Designing an antibody Fv against a Knr4/Smi1-like protein

The target is a Knr4/Smi1-like domain-containing protein from Bacillota: MSFNLMSLQAMEKSKGYFQNRNALLTEFPEYFTDEDIEEMKDERIKPYLFNKKWIPFAEYCDSCFLMLDFDPAKEGKEGQIICYIHDPDEVIYAAESLTKLIEGIMEEIE

The starting binder is an antibody Fv: VH: EVQLQQSGAELVKPGASVKLSCTASGFDIYIAYIHWVKQRPEQGLEWIGRIVSALGSIKYDPKFQGKATITADTSSNSAYLQLSSLTSEDTAVYYCSRLIGFEGLPYWGQGTLVTVSA VL: DIQMTQSPSSLSASLGGKVTITCKASQDVLLDLAWYQHKPGKGPRLLIHYASSLAPGIPSRFSGSGSGRDYSFSISNLEPEDIATYYCLQGIRGLTFGGGTKLEIK

Predicted structure:
């Protein structure tokens, strides 16, 4: 896994997309059925599509973003790393911290 | 500089297959969302599908399922569109394009004309 | 499947004038709506992305607005080079182009 750190300008653009509002997955029934939401469920990540406390900081692919999560669910930790994947618009868990993410990447390189 | 260079025009017979190429420069196609779009003069622009090699993800519009096959080769930094069982309905210009996050499709190839003629 | 209904299918307008084109989506596209200019023999050109943001190098006489299912695109101070076909595009789930609007300058 590799990623590119965003410039401050890119971070501000991405921030406008994710931090514009708090919106739960249930607010978009045309896109997420109850079954979709249950399948996406992760007890570390609150079931939002957009969250003002999700901070994009890096890109994995053109429309895939790594974010710091400062509003984790019950089993998550503040500062955990989550990943947004465009089309079909998924948010998944990546690591418990930036340090752990980097440590995992270093092990793969070696 | 980001560029998408497409292969040259094709004149093919009905029932044949054709494979079109789209070569990227200025970026690594592995991390890109590469889309293919069909344009016929009276039909406008139609989405065919897209590939994201880093995610192992390929999607097609249902209208092109079975007609189109999208692949990529990171060693040549190229994406491909194969069209099978060609008919006159497949005569069109075919574009590749790169989707960028919140910026839409800012980069397009020059297009490849496919002409299906008996 | 997200459907995009673009209106009108054709326009005729005078130099220096203003035109407005609309797109209606079959469902909320969450501002993931772009506008393209297409001229024969060239690839489409991105004008507006994310409903209202100008693409790099695009003059401010092009503008976009809207939200939810309803979006508008305008060109002011029409110039001869604006003769083209214009398309909206939703990008939230797959891609869907509008049917296009052919612009003529009389």
């Amino acid at each position: 896994m590799s990623f590119n750190l965003m410039s401050l300008q890119a971070m501000e653009k991405s921030k406008g997309y994710f931090q514009n509002r708090n919106a739960l997955l249930t607010e978009f029934p045309e896109y997420f059925t109850d079954e979709d939401i249950e399948e996406m469920k992760d007890e570390r990540i609150k079931p939002y599509l957009f969250n003002k406390k999700w901070i994009p900081f890096a890109e994995y692919c053109d429309s895939c973003f790594l974010m710091l999560d400062f509003d984790p669910a019950k089993e998550g930790k503040e500062g955990q790393i989550i990943c947004y994947i465009h089309d079909p618009d998924e948010v998944i868990y990546a690591a418990e911290s930036l340090t752990k993410l980097i440590e995992g990447i270093m092990e793969e390189i070696e | 500089e980001v560029q998408l260079q497409q292969s040259g025009a094709e004149l093919v017979k009905p029932g044949a297959s054709v494979k079109l190429s789209c070569t990227a420069s200025g970026f690594d196609i592995y991390i890109a969302y590469i889309h293919w779009v069909k344009q016929r003069p009276e039909q406008g622009l139609e989405w065919i599908g897209r590939i994201v090699s880093a995610l192992g993800s390929i999607k097609y519009d249902p209208k092109f399922q079975g007609k189109a096959t999208i692949t990529a080769d990171t060693s040549s930094n190229s994406a491909y569109l194969q069209l099978s069982s060609l008919t006159s309905e497949d005569t069109a210009v075919y574009y590749c394009s790169r989707l960028i996050g919140f910026e839409g499709l800012p980069y397009w190839g020059q297009g490849t004309l496919v002409t299906v003629s008996a | 499947d997200i459907q995009m209904t673009q209106s009108p299918s054709s326009l005729s307008a005078s130099l220096g004038g203003k035109v407005t084109i609309t797109c209606k989506a079959s469902q909320d596209v969450l501002l993931d709506l772009a506008w393209y200019q297409h001229k024969p023999g060239k690839g489409p050109r991105l004008l507006i992305h994310y409903a209202s943001s100008l693409a790099p190098g695009i003059p401010s006489r092009f503008s976009g607005s809207g939200s939810g299912r309803d979006y508008s695109f305008s060109i002011s101070n029409l110039e001869p080079e604006d003769i083209a076909t214009y398309y909206c595009l939703q990008g939230i789930r797959g891609l869907t182009f509008g049917g296009g609007t052919k612009l003529e300058i009389k």

Binder residues carry H: for the heavy chain or L: for the light, target residues have no prefix, and numbering is sequential along each chain. All structures and outcomes here are computed predictions, untested by experiment.

The site includes loops bearing Cys61, Asp62 and Ser63, and His86 and Asp87, which face the heavy chain. A helix presents Lys13, Tyr17, Phe18 and Arg21 near CDR-H3, while the loop from Phe28 to Tyr31 faces the light chain. Each trial alters the incumbent, the best design so far, and its changes are kept only if the variant beats it.

At the start, H:Arg98 forms a salt bridge with Asp62, H:Leu99 grazes Asp62, Ser63 and His86, L:Gln27 rests against Glu30 and Tyr31, and H:Ala54 has no lasting contact. Would H:Ala54Leu/H:Arg98Lys/H:Leu99Gln/L:Gln27Pro outcompete the incumbent? No, plausibly it would lose. H:Leu54 reaches Tyr60, H:Gln99 hydrogen-bonds to the His86 backbone, and the other new residues keep the old partners. However, the binder shifts, H:Arg50 loses its salt bridge to Asp87, and L:Asp32 approaches that same acid, which may outweigh the gains.

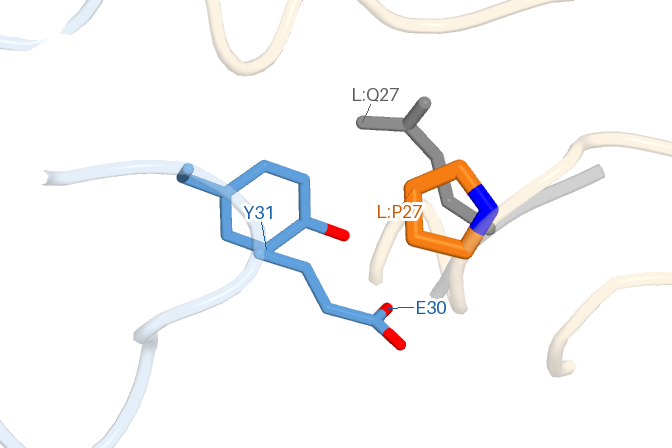
L:Gln27Pro beside Glu30 and Tyr31, with the old side chain gray, the new one orange and target residues blue. The close-ups each come from a single predicted structure, whose polar contacts are dashed; the discussion ignores those that don't recur across predictions.

Is H:Arg98Gln, at the arginine paired with Asp62, expected to increase affinity? No; a large decrease is expected. The variant cannot be placed reliably on the target. Glutamine is shorter and neutral, so losing the charge pair is the likely cause.

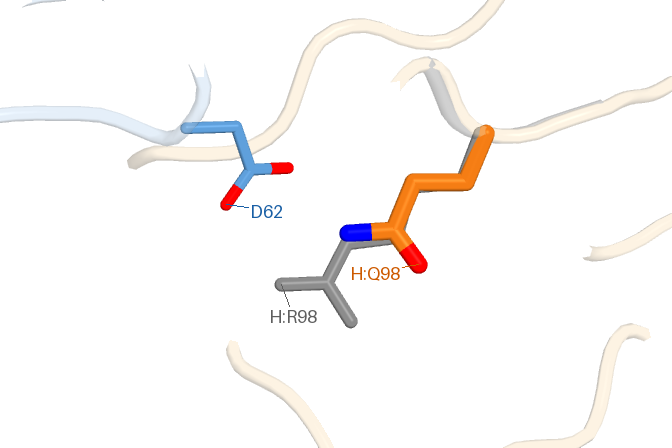
H:Arg98Gln near Asp62, with the variant overlaid on the incumbent's pose.

H:Tyr33 lies against Ser63, Cys64 and His86, and H:Arg50 pairs with Asp87. H:Phe102 sits among Ser14, Tyr17, Phe18 and Phe65, while L:Leu30 touches Phe28 and Phe50. Would H:Tyr33Lys/H:Arg50Glu/H:Phe102Pro/L:Leu30Lys make the binder better? Probably not; it looks far worse, and no dependable complex emerges. Facing Asp87 with an acid and removing aromatic packing could both hurt, but their effects cannot be separated.

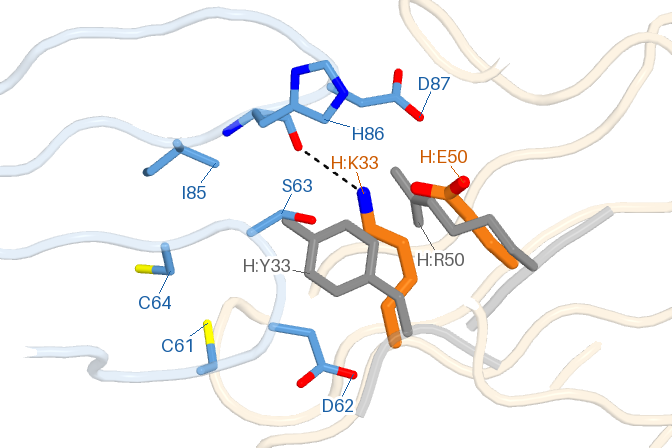
H:Tyr33Lys/H:Arg50Glu near Asp62, Ser63, His86 and Asp87.

Gain, loss or no change from L:Tyr50Phe, where the tyrosine leans on Tyr17? Essentially no change is predicted, and the incumbent stays. Phenylalanine keeps that contact, suggesting that the hydroxyl contributes little.

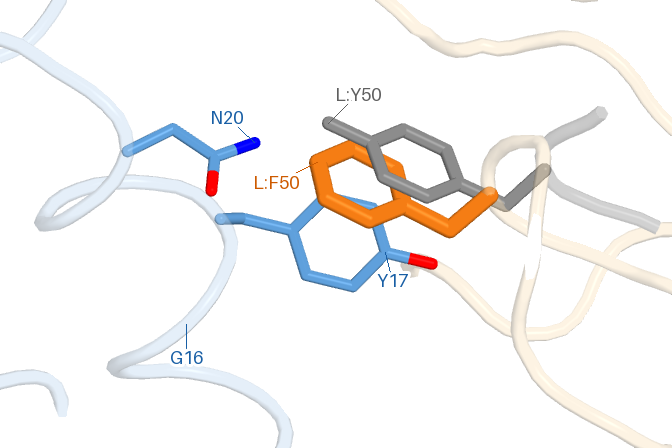
L:Tyr50Phe beside Gly16, Tyr17 and Asn20.

Besides touching Ser63, Cys64 and His86, H:Tyr33 hydrogen-bonds to the His86 backbone. If H:Tyr33Arg were made, would binding suffer? No, predicted binding would actually improve, and this becomes the incumbent. The arginine lies along Ser63 and hydrogen-bonds to the backbones of His86 and Asp87, while its own backbone bonds to Asp62. A long, positive hydrogen-bond donor probably suits these acidic loops, even though H:Arg50 loses its salt bridge.

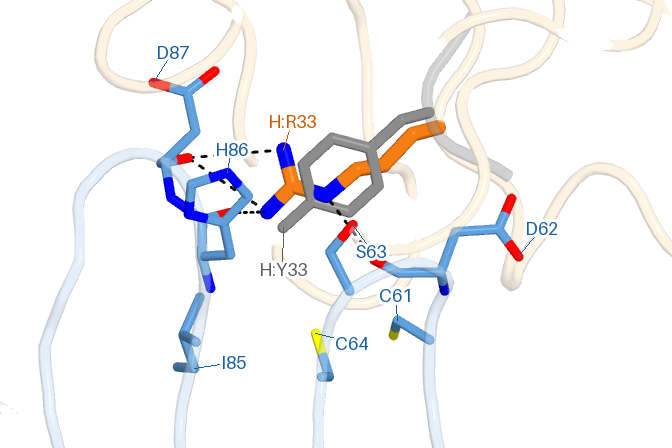
H:Tyr33Arg among Asp62, Ser63, His86 and Asp87.

L:Leu30 now touches Arg21 and Phe28. Which direction does affinity move with L:Leu30Tyr? Downward, in the prediction. The tyrosine meets Asn20, Phe28 and Tyr31, but the framework residue L:Arg69 loses its salt bridge to Glu30. In this setting, fitting the larger ring may cost more than it returns.

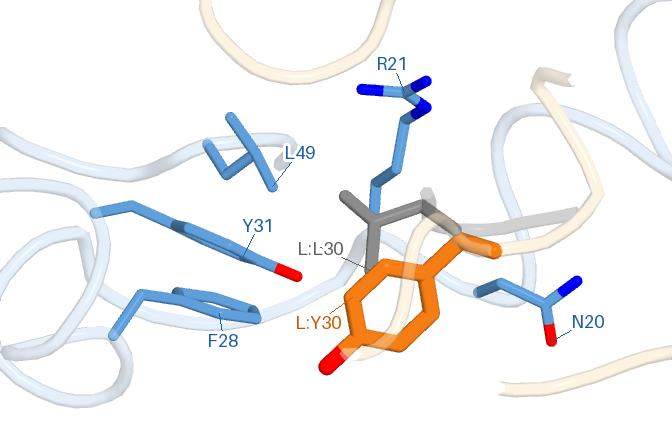
L:Leu30Tyr near Asn20, Arg21, Phe28 and Tyr31.

H:Ile31 shares a backbone hydrogen bond with Asp62, and H:Gly101 only brushes His86. Would H:Ile31Leu/H:Gly101Ile outcompete the incumbent? Yes, plausibly it would, and both changes are carried forward. H:Leu31 settles against Tyr60 and Cys61, H:Ile101 contacts Asp62, Ser63, Phe65 and His86, and H:Arg50 regains its bridge to Asp87. Filling the space left by glycine is a reasonable explanation, although neither change is tested alone.

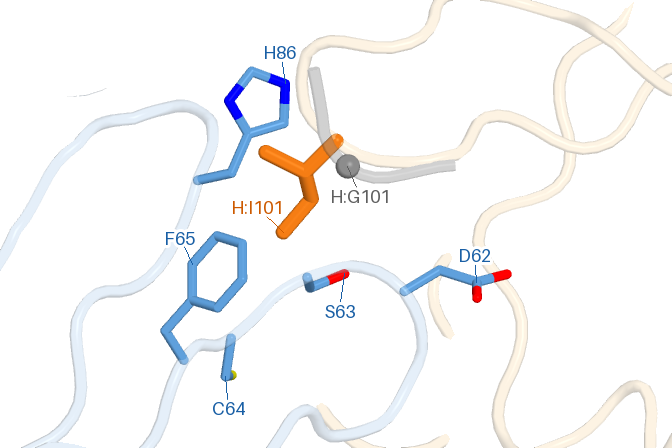
H:Gly101Ile among Asp62, Ser63, Phe65 and His86.

With H:Leu31 and H:Ile101 so placed, H:Leu99 skims Asp62 and His86, and L:Leu30 contacts Asn20, Arg21 and Phe28. Is H:Leu31Ile/H:Leu99Tyr/H:Ile101Leu/L:Leu30Arg expected to increase affinity? No; a steep decrease is expected. H:Ile31 and H:Tyr99 keep their predecessors' contacts, and L:Arg30 adds a salt bridge to Asp89. H:Leu101 trades Asp62 and Ser63 for Tyr84, while H:Arg33 stops packing against His86. A looser heavy-chain fit may be responsible, but no single change can be blamed.

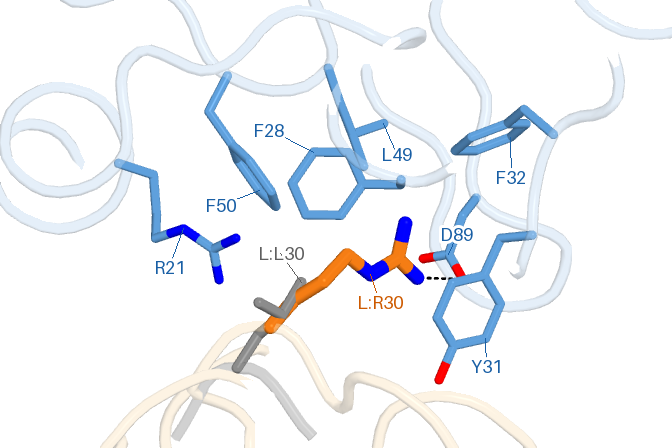
L:Leu30Arg near Arg21, Phe28, Leu49 and Asp89.

Would L:Leu31Thr, at a leucine resting on Asn20, make the binder better? Probably not; it looks worse. Threonine holds no steady contact, and H:Phe102 and H:Glu103 lose packing against Arg21 and Tyr17, respectively. Leucine's longer reach may help seat the binder along the helix.

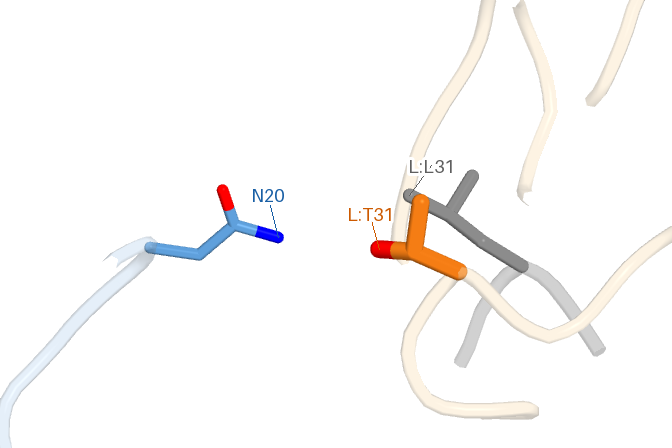
L:Leu31Thr beside Asn20.

H:Leu99 still skims Asp62 and His86, L:Leu30 lies against Arg21 and Phe28, and neither H:Pro106 nor L:Ser53 has a lasting contact. Gain, loss or no change from H:Leu99Glu/H:Pro106Ala/L:Leu30Tyr/L:Ser53Thr? A predicted gain, and all four enter the incumbent. H:Glu99 hydrogen-bonds to His86, while L:Tyr30 lies along Phe28, Pro29 and Glu30 and bonds to the Glu30 backbone. The other two remain without steady partners. Since L:Leu30Tyr alone loses in an earlier design, either its value depends on its surroundings or its companions outweigh its cost.

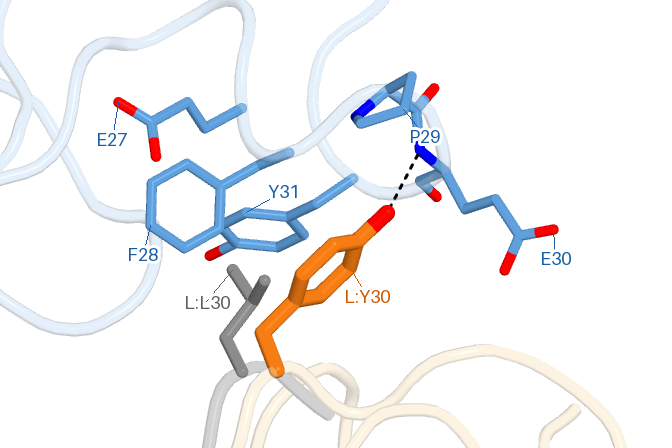
L:Leu30Tyr along Phe28, Pro29 and Glu30, with the old binder overlaid on the new pose.

H:Arg33 and H:Arg50 now both form salt bridges with Asp87, and H:Arg33 also contacts Ser63 and His86. If H:Arg33Pro/H:Arg50Leu were made, would binding suffer? Yes, predicted binding would suffer badly, with no trustworthy placement on the target. Neither replacement can pair with Asp87, and proline may also distort CDR-H1.

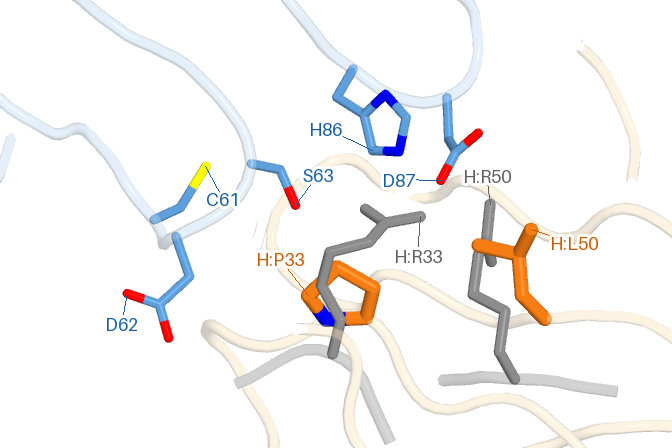
H:Arg33Pro/H:Arg50Leu near Ser63, His86 and Asp87.

H:Val52 touches Cys61, H:Leu55 touches Tyr60 and Cys61, the L:Asp28 backbone bonds to Glu30, and H:Ala32 has no steady partner. Which direction does affinity move with H:Ala32Gly/H:Val52Ala/H:Leu55Phe/L:Asp28Tyr? Downward, as modelled. H:Phe55 extends to Ser63, Cys64 and Ile85, L:Tyr28 keeps the backbone bond, and H:Gly32 grazes Asp62, but H:Ala52 loses Cys61. The contacts, which mostly grow, do not readily explain the decline.

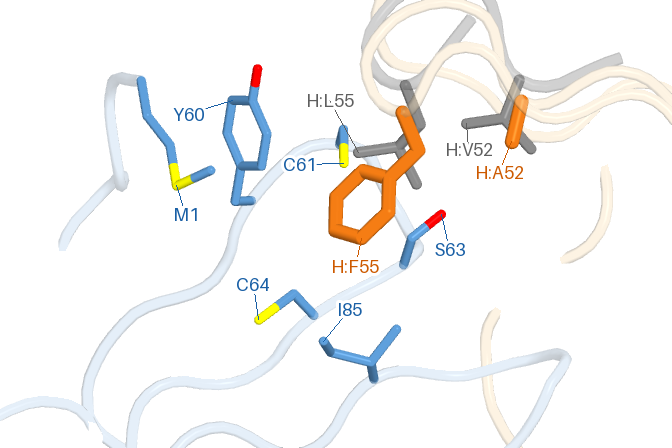
H:Leu55Phe/H:Val52Ala near Tyr60, Cys61, Cys64 and Ile85.

H:Phe102 nestles among Tyr17, Phe18, Arg21, Phe50, Phe65 and Tyr84. Would H:Phe102Ala outcompete the incumbent? No, plausibly it would lose. Alanine retains only Tyr17, probably leaving this largely aromatic pocket underfilled.

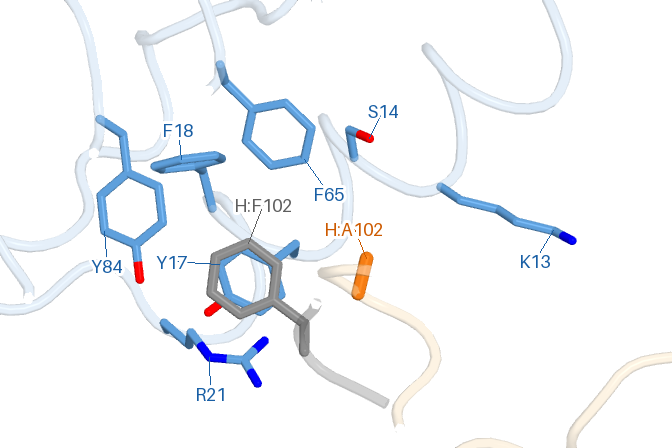
H:Phe102Ala among Tyr17, Phe18, Arg21, Phe65 and Tyr84.

Is H:Phe102Tyr, in that same pocket, expected to increase affinity? No; little or no change is expected, so phenylalanine stays. Tyrosine keeps Tyr17 and Phe65 but otherwise turns to Met6, Lys13 and Ser14. The new packing seems to make up for what is given away.

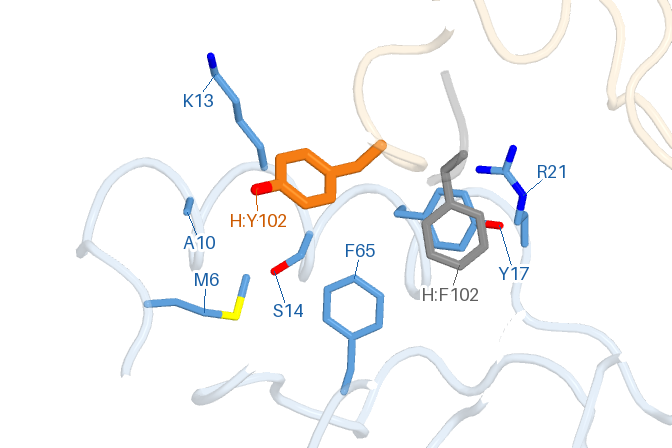
H:Phe102Tyr among Met6, Lys13, Ser14, Tyr17 and Phe65.

H:Leu31 covers Tyr60 and Cys61, H:Arg33 pairs with Asp87, H:Phe102 occupies the aromatic pocket, and L:Tyr30 lines Phe28 to Glu30. Would H:Leu31Arg/H:Arg33Phe/H:Phe102Leu/L:Tyr30Phe make the binder better? Probably not; it looks much worse. The complex is too uncertain to read contacts from. Losing the charge of H:Arg33 is one plausible cause among several.

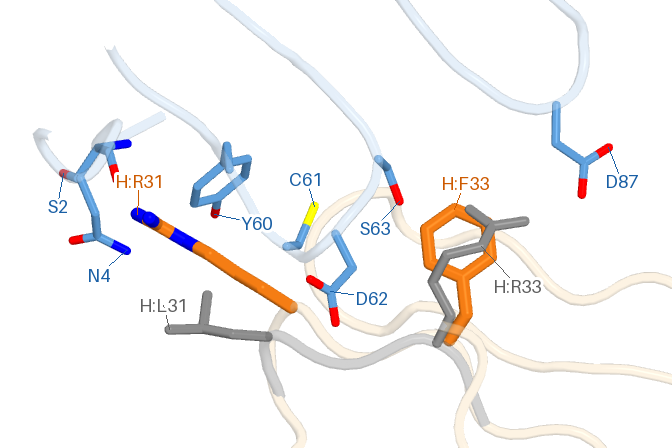
H:Arg33Phe/H:Leu31Arg near Tyr60, Cys61, Asp62 and Asp87, with the variant overlaid on the incumbent's pose.

Gain, loss or no change from L:Tyr50Asn, where the ring now rests against Arg21? A large predicted loss. Asparagine hydrogen-bonds to Arg21, but H:Glu99 loses its bond to His86, and H:Ile101 and H:Phe102 come away from Ser63 and Arg21, respectively. Given the earlier tolerance of phenylalanine, a ring here may support CDR-H3 as well as touch the helix.

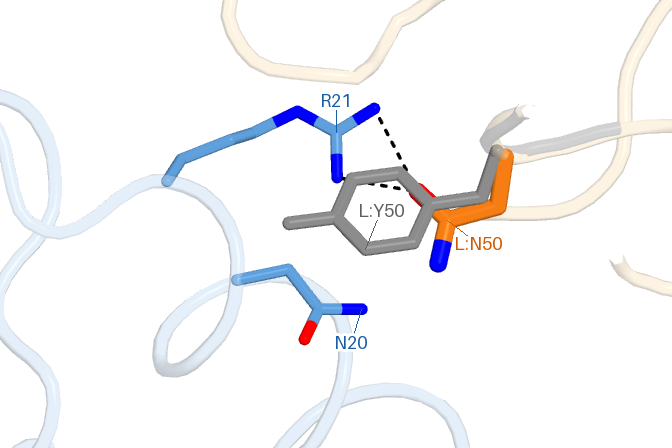
L:Tyr50Asn beside Asn20 and Arg21, with the old binder overlaid on the new pose.

H:Arg33 hydrogen-bonds to Ser63, leans on His86 and pairs with Asp87. If H:Arg33His were made, would binding suffer? Yes, modelled binding would suffer greatly. Histidine hydrogen-bonds to Ser63 and Asp87 but forms no salt bridge. H:Lys59 also loses its bridge to Asp87, and H:Glu99 ends up near that acid. A shorter, mostly neutral side chain probably leaves these negative charges poorly balanced.

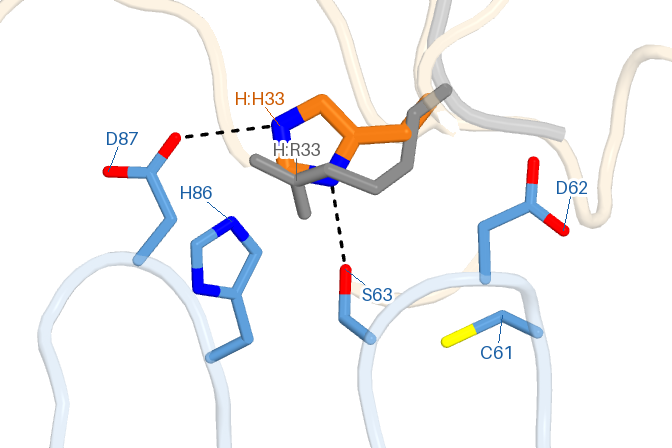
H:Arg33His among Asp62, Ser63, His86 and Asp87.

H:Ile101 fits among Asp62, Ser63, Phe65 and His86, L:Tyr30 follows Phe28 to Glu30, and H:Ala32 and L:Gly91 lack steady contacts. Which direction does affinity move with H:Ala32Ser/H:Ile101Gly/L:Tyr30Leu/L:Gly91Leu? Sharply downward, by prediction. H:Gly101 offers only a backbone bond to Asp62, and L:Leu30 touches Phe28 and Phe50 but leaves Pro29 and Glu30. H:Ser32 finds no partner, and L:Leu91 just brushes His86. Undoing the packing gained in earlier trials probably contributes, though the changes are not isolated.

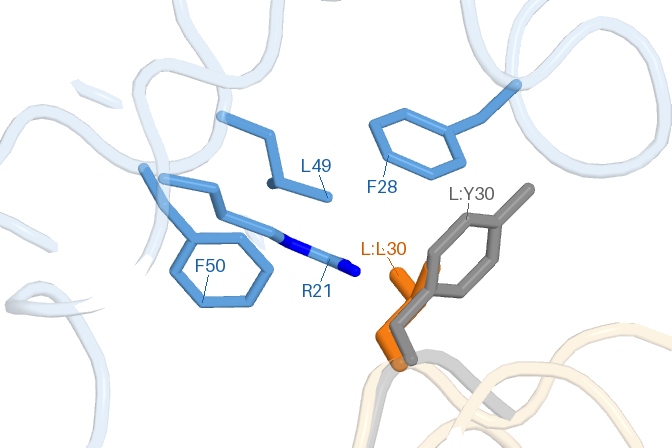
L:Tyr30Leu near Arg21, Phe28 and Phe50, with the old binder overlaid on the new pose.

The best design overall is the incumbent from the tenth trial: VH: EVQLQQSGAELVKPGASVKLSCTASGFDIYLARIHWVKQRPEQGLEWIGRIVSALGSIKYDPKFQGKATITADTSSNSAYLQLSSLTSEDTAVYYCSREIIFEGLAYWGQGTLVTVSA VL: DIQMTQSPSSLSASLGGKVTITCKASQDVYLDLAWYQHKPGKGPRLLIHYASTLAPGIPSRFSGSGSGRDYSFSISNLEPEDIATYYCLQGIRGLTFGGGTKLEIK

It carries H:Ile31Leu/H:Tyr33Arg/H:Leu99Glu/H:Gly101Ile/H:Pro106Ala/L:Leu30Tyr/L:Ser53Thr. It is predicted to be far better than the starting binder, and its interface is modelled with confidence.

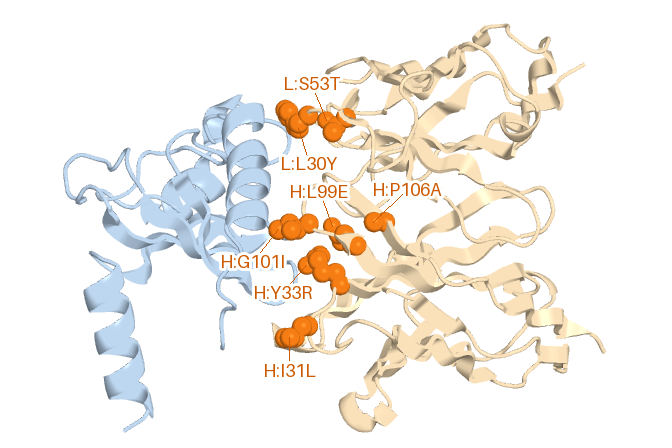
The whole final complex, with the target pale blue, the binder pale orange and side chains that differ from the start as orange spheres.

What does this target want from a binder? The predictions favor positive charge facing its acidic loops. The clearest cases are H:Arg33, which spans Ser63, His86 and Asp87, and H:Arg98, which pairs with Asp62 in the starting design. H:Arg50 and H:Lys59 also meet Asp87, while H:Glu103 complements Lys13.

They also favor aromatic rings along the helix, with phenylalanine or tyrosine at H:102 and L:50, and leucine over threonine at L:31. With less certainty, because the evidence comes from grouped changes, they favor H:Ile101 beside Phe65, H:Glu99 at His86, and aliphatic side chains at H:31, H:52 and H:55 over Tyr60 and Cys61. L:Tyr30 fits the loop around Pro29 in the final design but is no improvement alone in an earlier one.

The predictions argue against removing the charges around Asp62 and Asp87, replacing those aromatic rings with small side chains, and adding a contact in one place at the expense of the fit elsewhere.